The binder covers a largely helical surface of a Bacteroidota response regulator receiver domain-containing protein, where a hydrophobic patch is bordered by glutamates and polar loops. All structures and binding effects here come from computational prediction, not laboratory measurement.

Target: MKLPLSTIPIGVLLAEDDQDDRFFFKKAIDALTFQIQFKAVEDGQELMEYLLGNSAMLPNVLFLDYNMPRKNGFECLLAIKLNPKLQALPVIIYSTYVHEEIAELLYENGAHLYIRKTEFAELKNLLNTILTQIAENKFVRPPREKFIFSFLKA

Starting 76-residue minibinder: QTLKEDNLERLQELLEPVEIFHRLGYVTQEELEGFKKVKQQVADGKLTDQAKIEEFIKAWVRKNRAIIREYRRENQ

This is the structural model for those sequences.
């Protein structure tokens, strides 16, 4: 029996407190040709409530803003990776700033990628790359030296 | 962006795990206040020695990494 190429949408979760950044990210998602089930949550508490309430049907990837108020991205990452029901979720830290010292802590804590927030065309290309890898079942955690994602070409 | 501004961003982002681990009992109040004091000295232009700032940051990264390992061990 031959199954359709994709019968289940790729689940993408965004945790982002800034309304404009959520809208911008959704525009990039909507510009892609994948079948995507997109969900955005506005803070770390909402994120954890969503994940714990849906632990049997996790998204394929979480984009997590480091700088959320109340329960920030670091605290959320710590909680996710300690929970046996959640720890398999790939977590991408998507942040205004990227610093090596924070990268050390994020990588130690099990984050999958650390990415600087970027302009629309680069965000579309980033999402296309990641979702292609997910659809092909090739989205694996890189070694530390490739943990910080680079958009720039020489 | 000036070197001072860059250092303050780095210190502000590092303060988040420091405050979390203070709340969880792994960083003392004295250590937290010491961190905040160094950050304020950088903000006020009273600490400008980049080598000292880098060593301070590196020391806290090592401390936080050790705490992450201990916290995960104790809560697994």
């Amino acid at each position: 029996m031959k199954l359709p190429l994709s019968t289940i949408p790729i689940g993408v979760l965004l945790a982002e407190d800034d309304q404009d950044d959520r809208f911008f990210f959704k525009k990039a998602i909507d510009a892609l040709t994948f079948q995507i089930q997109f969900k955005a949550v506005e803070d770390g508490q909402e994120l954890m409530e969503y994940l714990l309430g849906n632990s049997a049907m996790l998204p394929n990837v979480l984009f997590l803003d480091y700088n959320m108020p109340r329960k920030n991205g670091f605290e959320c990452l710590l909680a996710i990776k300690l929970n046996p029901k959640l720890q398999a979720l790939p977590v991408i830290i998507y942040s205004t700033y990227v610093h090596e010292e924070i990268a050390e802590l994020l990588y130690e804590n099990g984050a999958h990628l650390y990415i600087r927030k970027t302009e629309f065309a680069e965000l579309k290309n980033l999402l296309n790359t990641i979702l292609t890898q997910i659809a092909e079942n090739k989205f694996v955690r890189p070694p530390r030296e490739k943990f910080i994602f680079s958009f720039l070409k020489a | 962006q000036t070197l001072k501004e860059d250092n303050l961003e780095r210190l502000q982002e590092l303060l988040e795990p420091v405050e979390i681990f203070h709340r969880l009992g792994y960083v003392t109040q004295e250590e937290l206040e010491g961190f905040k004091k160094v950050k304020q000295q950088v903000a006020d232009g009273k600490l400008t020695d980049q080598a000292k700032i880098e060593e301070f940051i590196k020391a806290w990264v090592r401390k936080n990494r050790a705490i992450i390992r201990e916290y995960r061990r104790e809560n697994q």

The binder makes contact through helices 1 and 3. Each mutant carries substitutions in the parent, the best binder so far.

### Mutant 1

In helix 1, D6 grazes target H99, while E9 contacts target H99 and hydrogen-bonds to Y97. Is D6->N + E9->F predicted to bind worse than the parent?

No, they are comparable, and the parent stays. N6 has no steady contact and F9 keeps only target H99, suggesting that the hydrogen bond is dispensable.

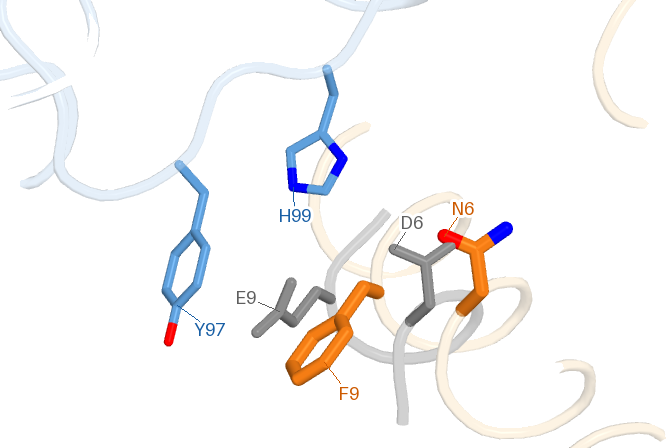
D6->N + E9->F beside target Y97 and H99, with old side chains gray, new ones orange and target residues blue. Dashes in these pictures mark polar contacts in a single prediction; only those that persist from model to model count as bonds in the text.

### Mutant 2

Binder E13 hydrogen-bonds to target Y66, N67 and H99, and P17 rests on target F74 and L105. Is E13->L + P17->L modelled as tighter or looser?

Looser. L17 keeps proline's partners, while L13 touches target Y66 and I102 without hydrogen bonds. Losing those bonds may contribute, though neither substitution is isolated.

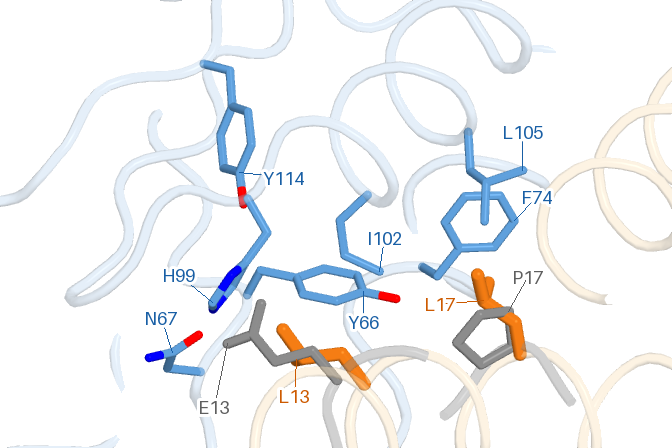
E13->L + P17->L with target Y66, N67, F74, H99 and L105.

### Mutant 3

Binder I20 lies against target F74 and E75, and Y71 against target L78 and L82. What happens to predicted binding with I20->R + Y71->Q?

It falls sharply, and no reliable complex emerges. Charged or polar side chains probably cover this hydrophobic patch poorly.

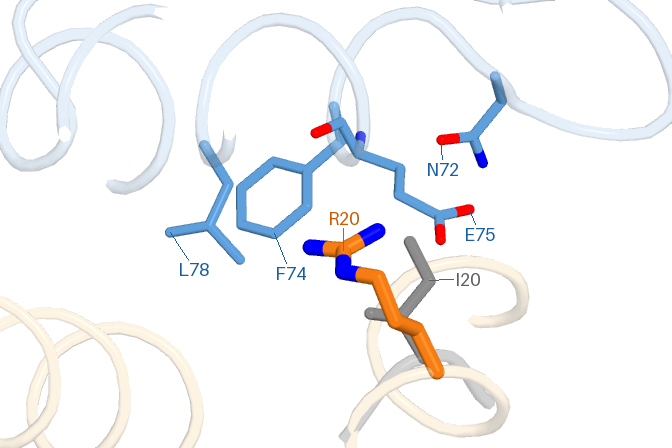
I20->R overlaid on the parent's pose, near target F74, E75 and L78.

### Mutant 4

In helix 3, R65 forms a salt bridge with target E108, while E70 has no steady contact. Which way does computed binding move with R65->K + E70->Q?

Upward, making this the new parent. K65 bridges to target E104 and lies against E108, while Q70 stays uninvolved. Location favors K65 as the cause, but either could contribute.

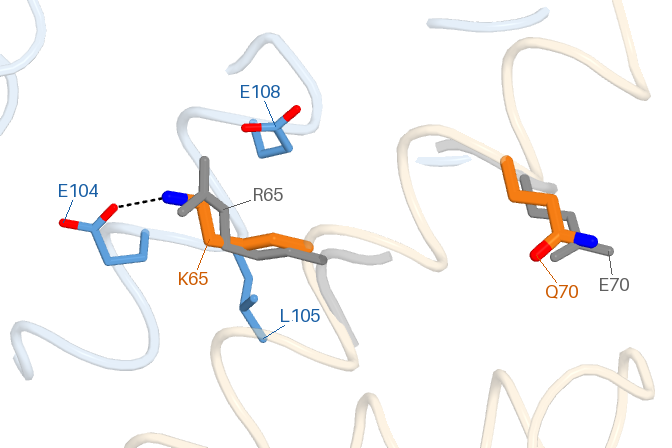
R65->K + E70->Q with target E104, L105 and E108.

### Mutant 5

Binder F21 touches target F74 and L78, I57 meets target E101, and N75 meets target L82. In which direction does F21->L + I57->H + N75->I push predicted binding?

Steeply downward. The binder cannot be placed with confidence. Losing the aromatic ring from the hydrophobic patch is one possible cause.

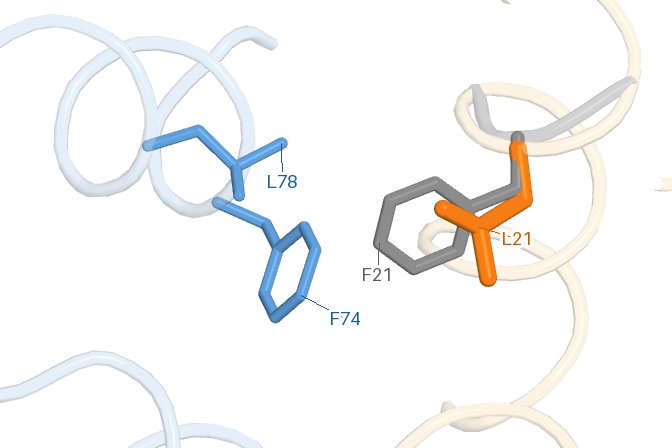
F21->L overlaid on the parent's pose, near target F74 and L78.

### Mutant 6

Binder N64 touches target L105, K65 pairs with target E104, and R72 hydrogen-bonds to target N109. Would you expect N64->D + K65->M + R72->S to loosen the hold?

Yes, the predicted hold loosens greatly, leaving no dependable bound arrangement. Removing two positive charges and adding a negative one probably suits this acidic surface badly.

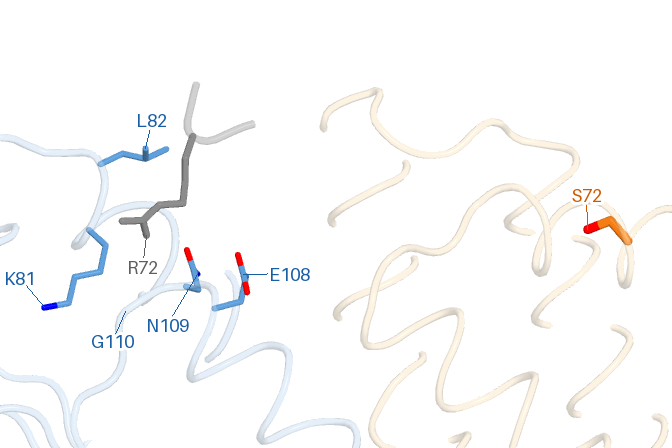
R72->S overlaid on the parent's pose, near target L82 and N109.

### Mutant 7

Binder E16 only brushes target Y66. Is E16->D expected to bind worse than the parent?

No, about equally, so it is not kept. D16 skims target Y66, N67 and N72, and shortening this peripheral acid seems to matter little.

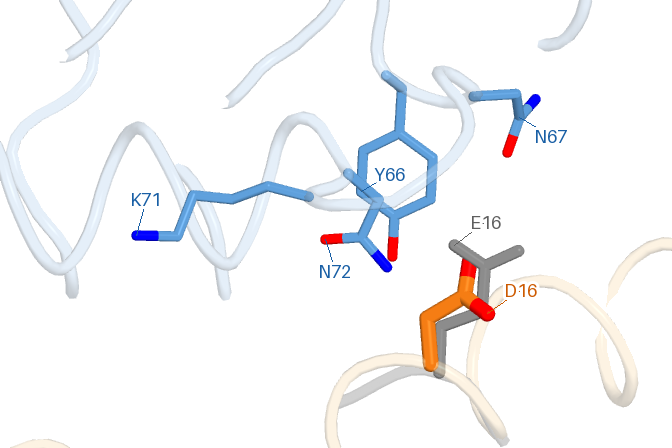
E16->D with target Y66, N67 and N72.

### Mutant 8

Binder P17 sits on target F74 and L105, and V61 on target E101 and E104. Is P17->Y + V61->L predicted to be tighter or looser?

Much looser. Both keep their partners and L61 adds target L105, but binder F21 loses target L78, among other lost contacts. The added bulk may wedge the surfaces apart.

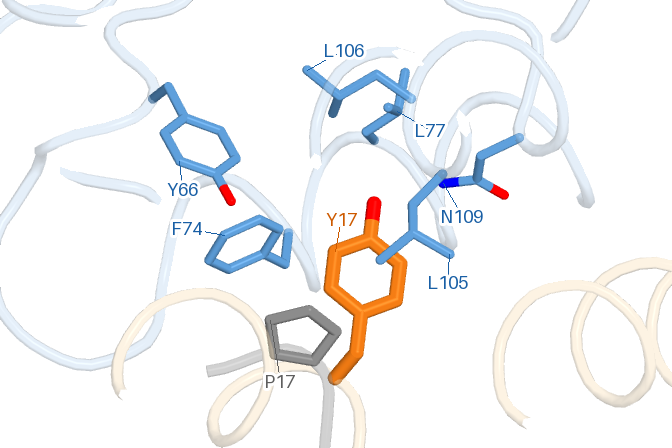
P17->Y with target Y66, F74 and L105.

### Mutant 9

Binder E16 grazes target Y66, R23 forms a salt bridge with target E75, and N64 touches target L105. What happens to modelled binding with E16->D + R23->A + N64->F?

It drops greatly. D16 meets target N72, F64 keeps target L105, and A23 loses contact. Since D16 alone is tolerated, the missing bridge or bulky phenylalanine is the likelier cause.

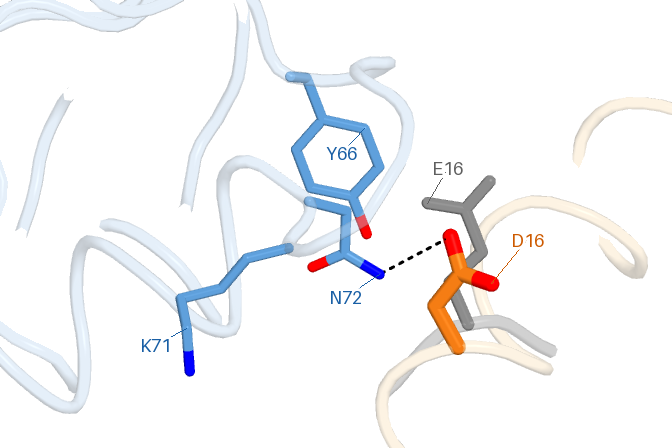
E16->D with target Y66, K71 and N72.

### Mutant 10

Binder E9 touches target Y97 and H99, while K65 bridges to target E104 and touches E108. Which way does predicted binding move with E9->Q + K65->V?

It stays flat, and the parent remains. Q9 keeps both partners and V65 only target E108, so the lysine's salt bridge appears inessential.

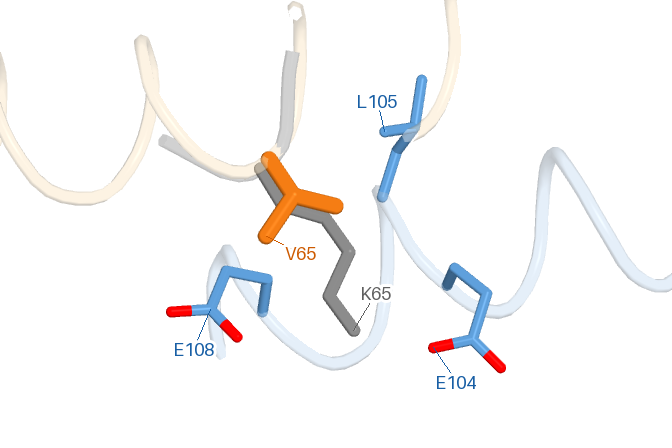
K65->V with target E104, L105 and E108.

### Mutant 11

Binder R10 forms a salt bridge with target E101, and F21 rests on target F74 and L78. In which direction does R10->Q + F21->M push computed binding?

Downward. Q10 touches only target H99, and M21 makes no lasting contact. The lost charge pair, the lost aromatic packing or both could be responsible.

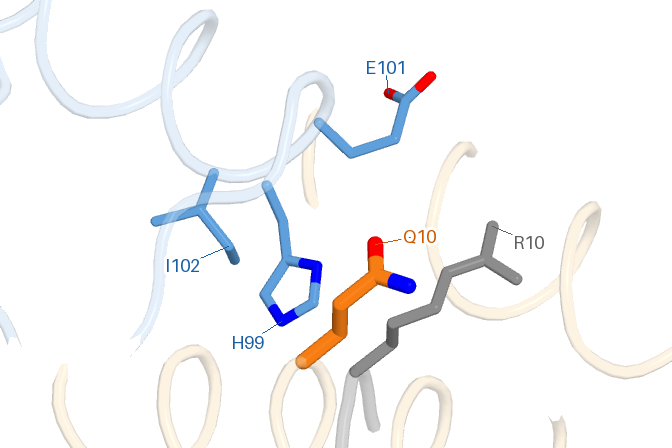
R10->Q with target H99, E101 and I102.

### Mutant 12

Binder I57 touches target E101, while binder K58 and A66 lack steady contacts. Would you expect I57->K + K58->R + A66->P to loosen the hold?

Yes, the modelled hold loosens, although K57 gains a hydrogen bond to target H99 and R58 brushes target E101. Proline may strain helix 3, where K65 and R72 each lose an interaction.

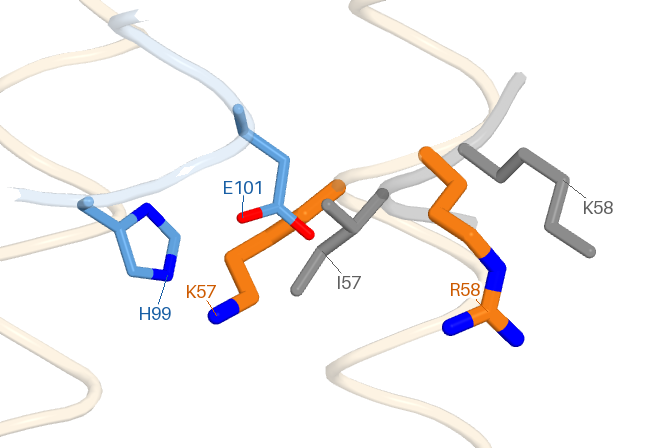
I57->K + K58->R with target H99 and E101.

### Mutant 13

Binder E9 touches target Y97 and H99, E13 hydrogen-bonds to target Y66 and N67, and E16 grazes that Y66. Is E9->R + E13->R + E16->K predicted to bind worse?

Yes, far worse. R9 disengages, R13 touches target H99 and I102 without hydrogen bonds, and K16 meets target N72. These loops seem to suit acidic partners better than a positive cluster.

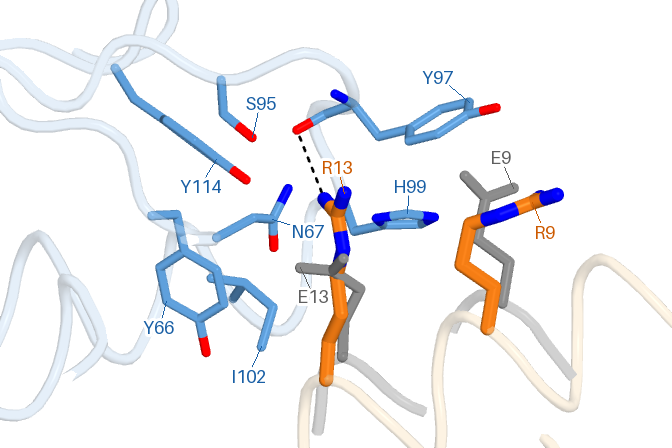
E9->R + E13->R with target Y66, N67, Y97 and H99.

### Mutant 14

Binder P17 lies against target F74 and L105. Is P17->V computed to bind more tightly or more loosely?

More tightly, and it becomes the parent. V17 keeps the same partners and binder E13 loses its backbone hydrogen bond with target Y66, so contacts alone do not explain the gain. Valine may fit snugly while restoring the helical hydrogen bond that proline cannot donate.

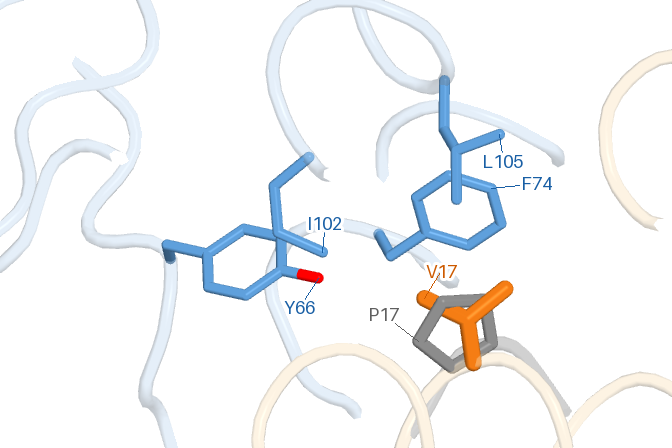
P17->V with target Y66, F74, I102 and L105.

### Mutant 15

Binder E54 sits near target E101, I57 touches that glutamate, and N64 touches target L105. What happens to predicted binding with E54->K + I57->M + N64->L?

It goes up, and all three substitutions carry forward. K54 has no steady contact, M57 and L64 keep their partners, and binder E13 gains a hydrogen bond to target H99. Reduced charge repulsion and leucine-against-leucine packing are both plausible reasons.

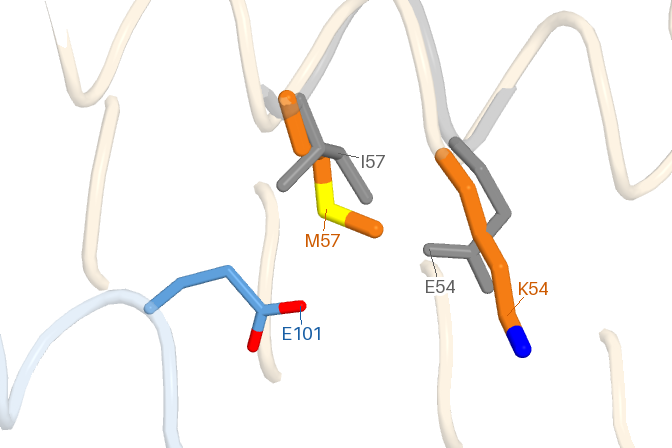
E54->K + I57->M with target E101.

### Mutant 16

Binder D6 skims target H99, while R72 touches target L82 and hydrogen-bonds to the backbone of target N109. Which way does modelled binding move with D6->Y + R72->Q?

It stays level, so the parent stands. Y6 rests on target H99, and Q72 still touches target L82 and bonds to N109, apparently replacing arginine adequately.

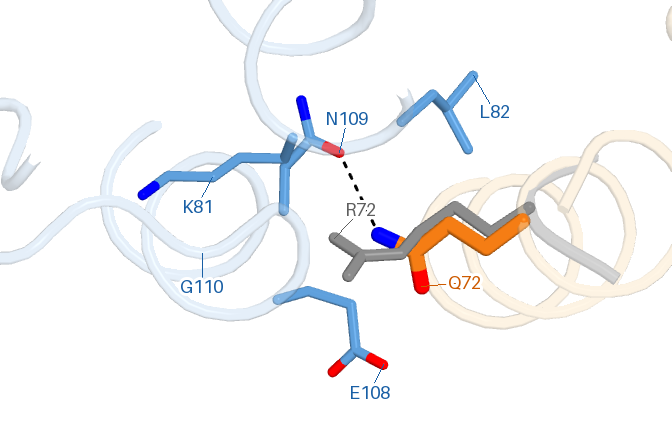
R72->Q with target L82, E108 and N109.

### Mutant 17

Binder R72 contacts target L82 and N109. In which direction does R72->D push predicted binding?

Neither way, and the parent is retained. D72 only brushes those residues, suggesting that this position contributes little.

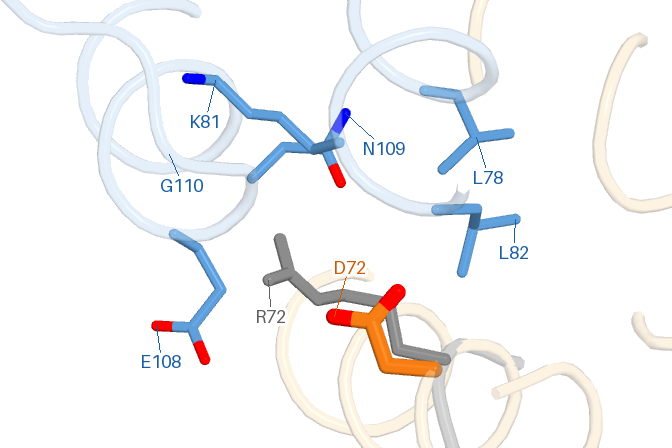
R72->D with target K81, L82 and N109.

### What the target wants

The best design is mutant 15, carrying P17->V + E54->K + I57->M + N64->L + R65->K + E70->Q. It is predicted to bind far better than the start, with a confidently modelled interface.

Final sequence: QTLKEDNLERLQELLEVVEIFHRLGYVTQEELEGFKKVKQQVADGKLTDQAKIKEFMKAWVRKLKAIIRQYRRENQ

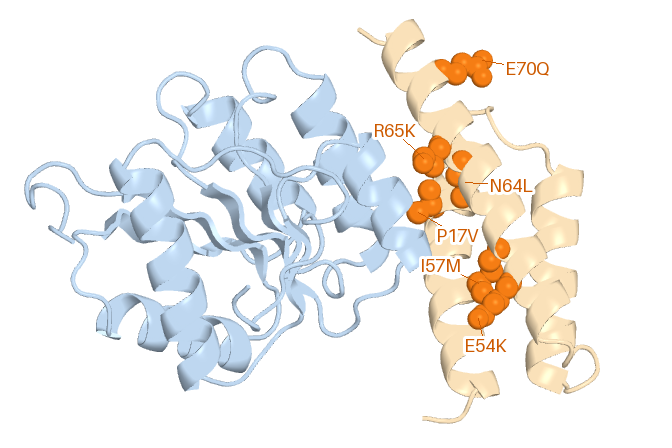
The final complex, with the target pale blue, the binder pale orange and substituted side chains as orange spheres.

The predictions favor a hydrophobic center on target F74, L78, L82 and L105: compact V17, aliphatic I20, L64 and I68, and aromatic F21 and Y71 on the binder. Around it, basic binder residues R10, R23, K65 and R69 pair with target E101, E75, E104 and E108 respectively, while binder E13 hydrogen-bonds to target H99. Binder positions 6, 9, 65 and 72 tolerate some variety.

The predictions disfavor polar replacements in the center, large rings at binder positions 17 and 64, acids facing the target's glutamates, a positive cluster at 9, 13 and 16, and proline within the contacting helices. Only the gain from V17 is isolated, and most other preferences are inferred from combined substitutions.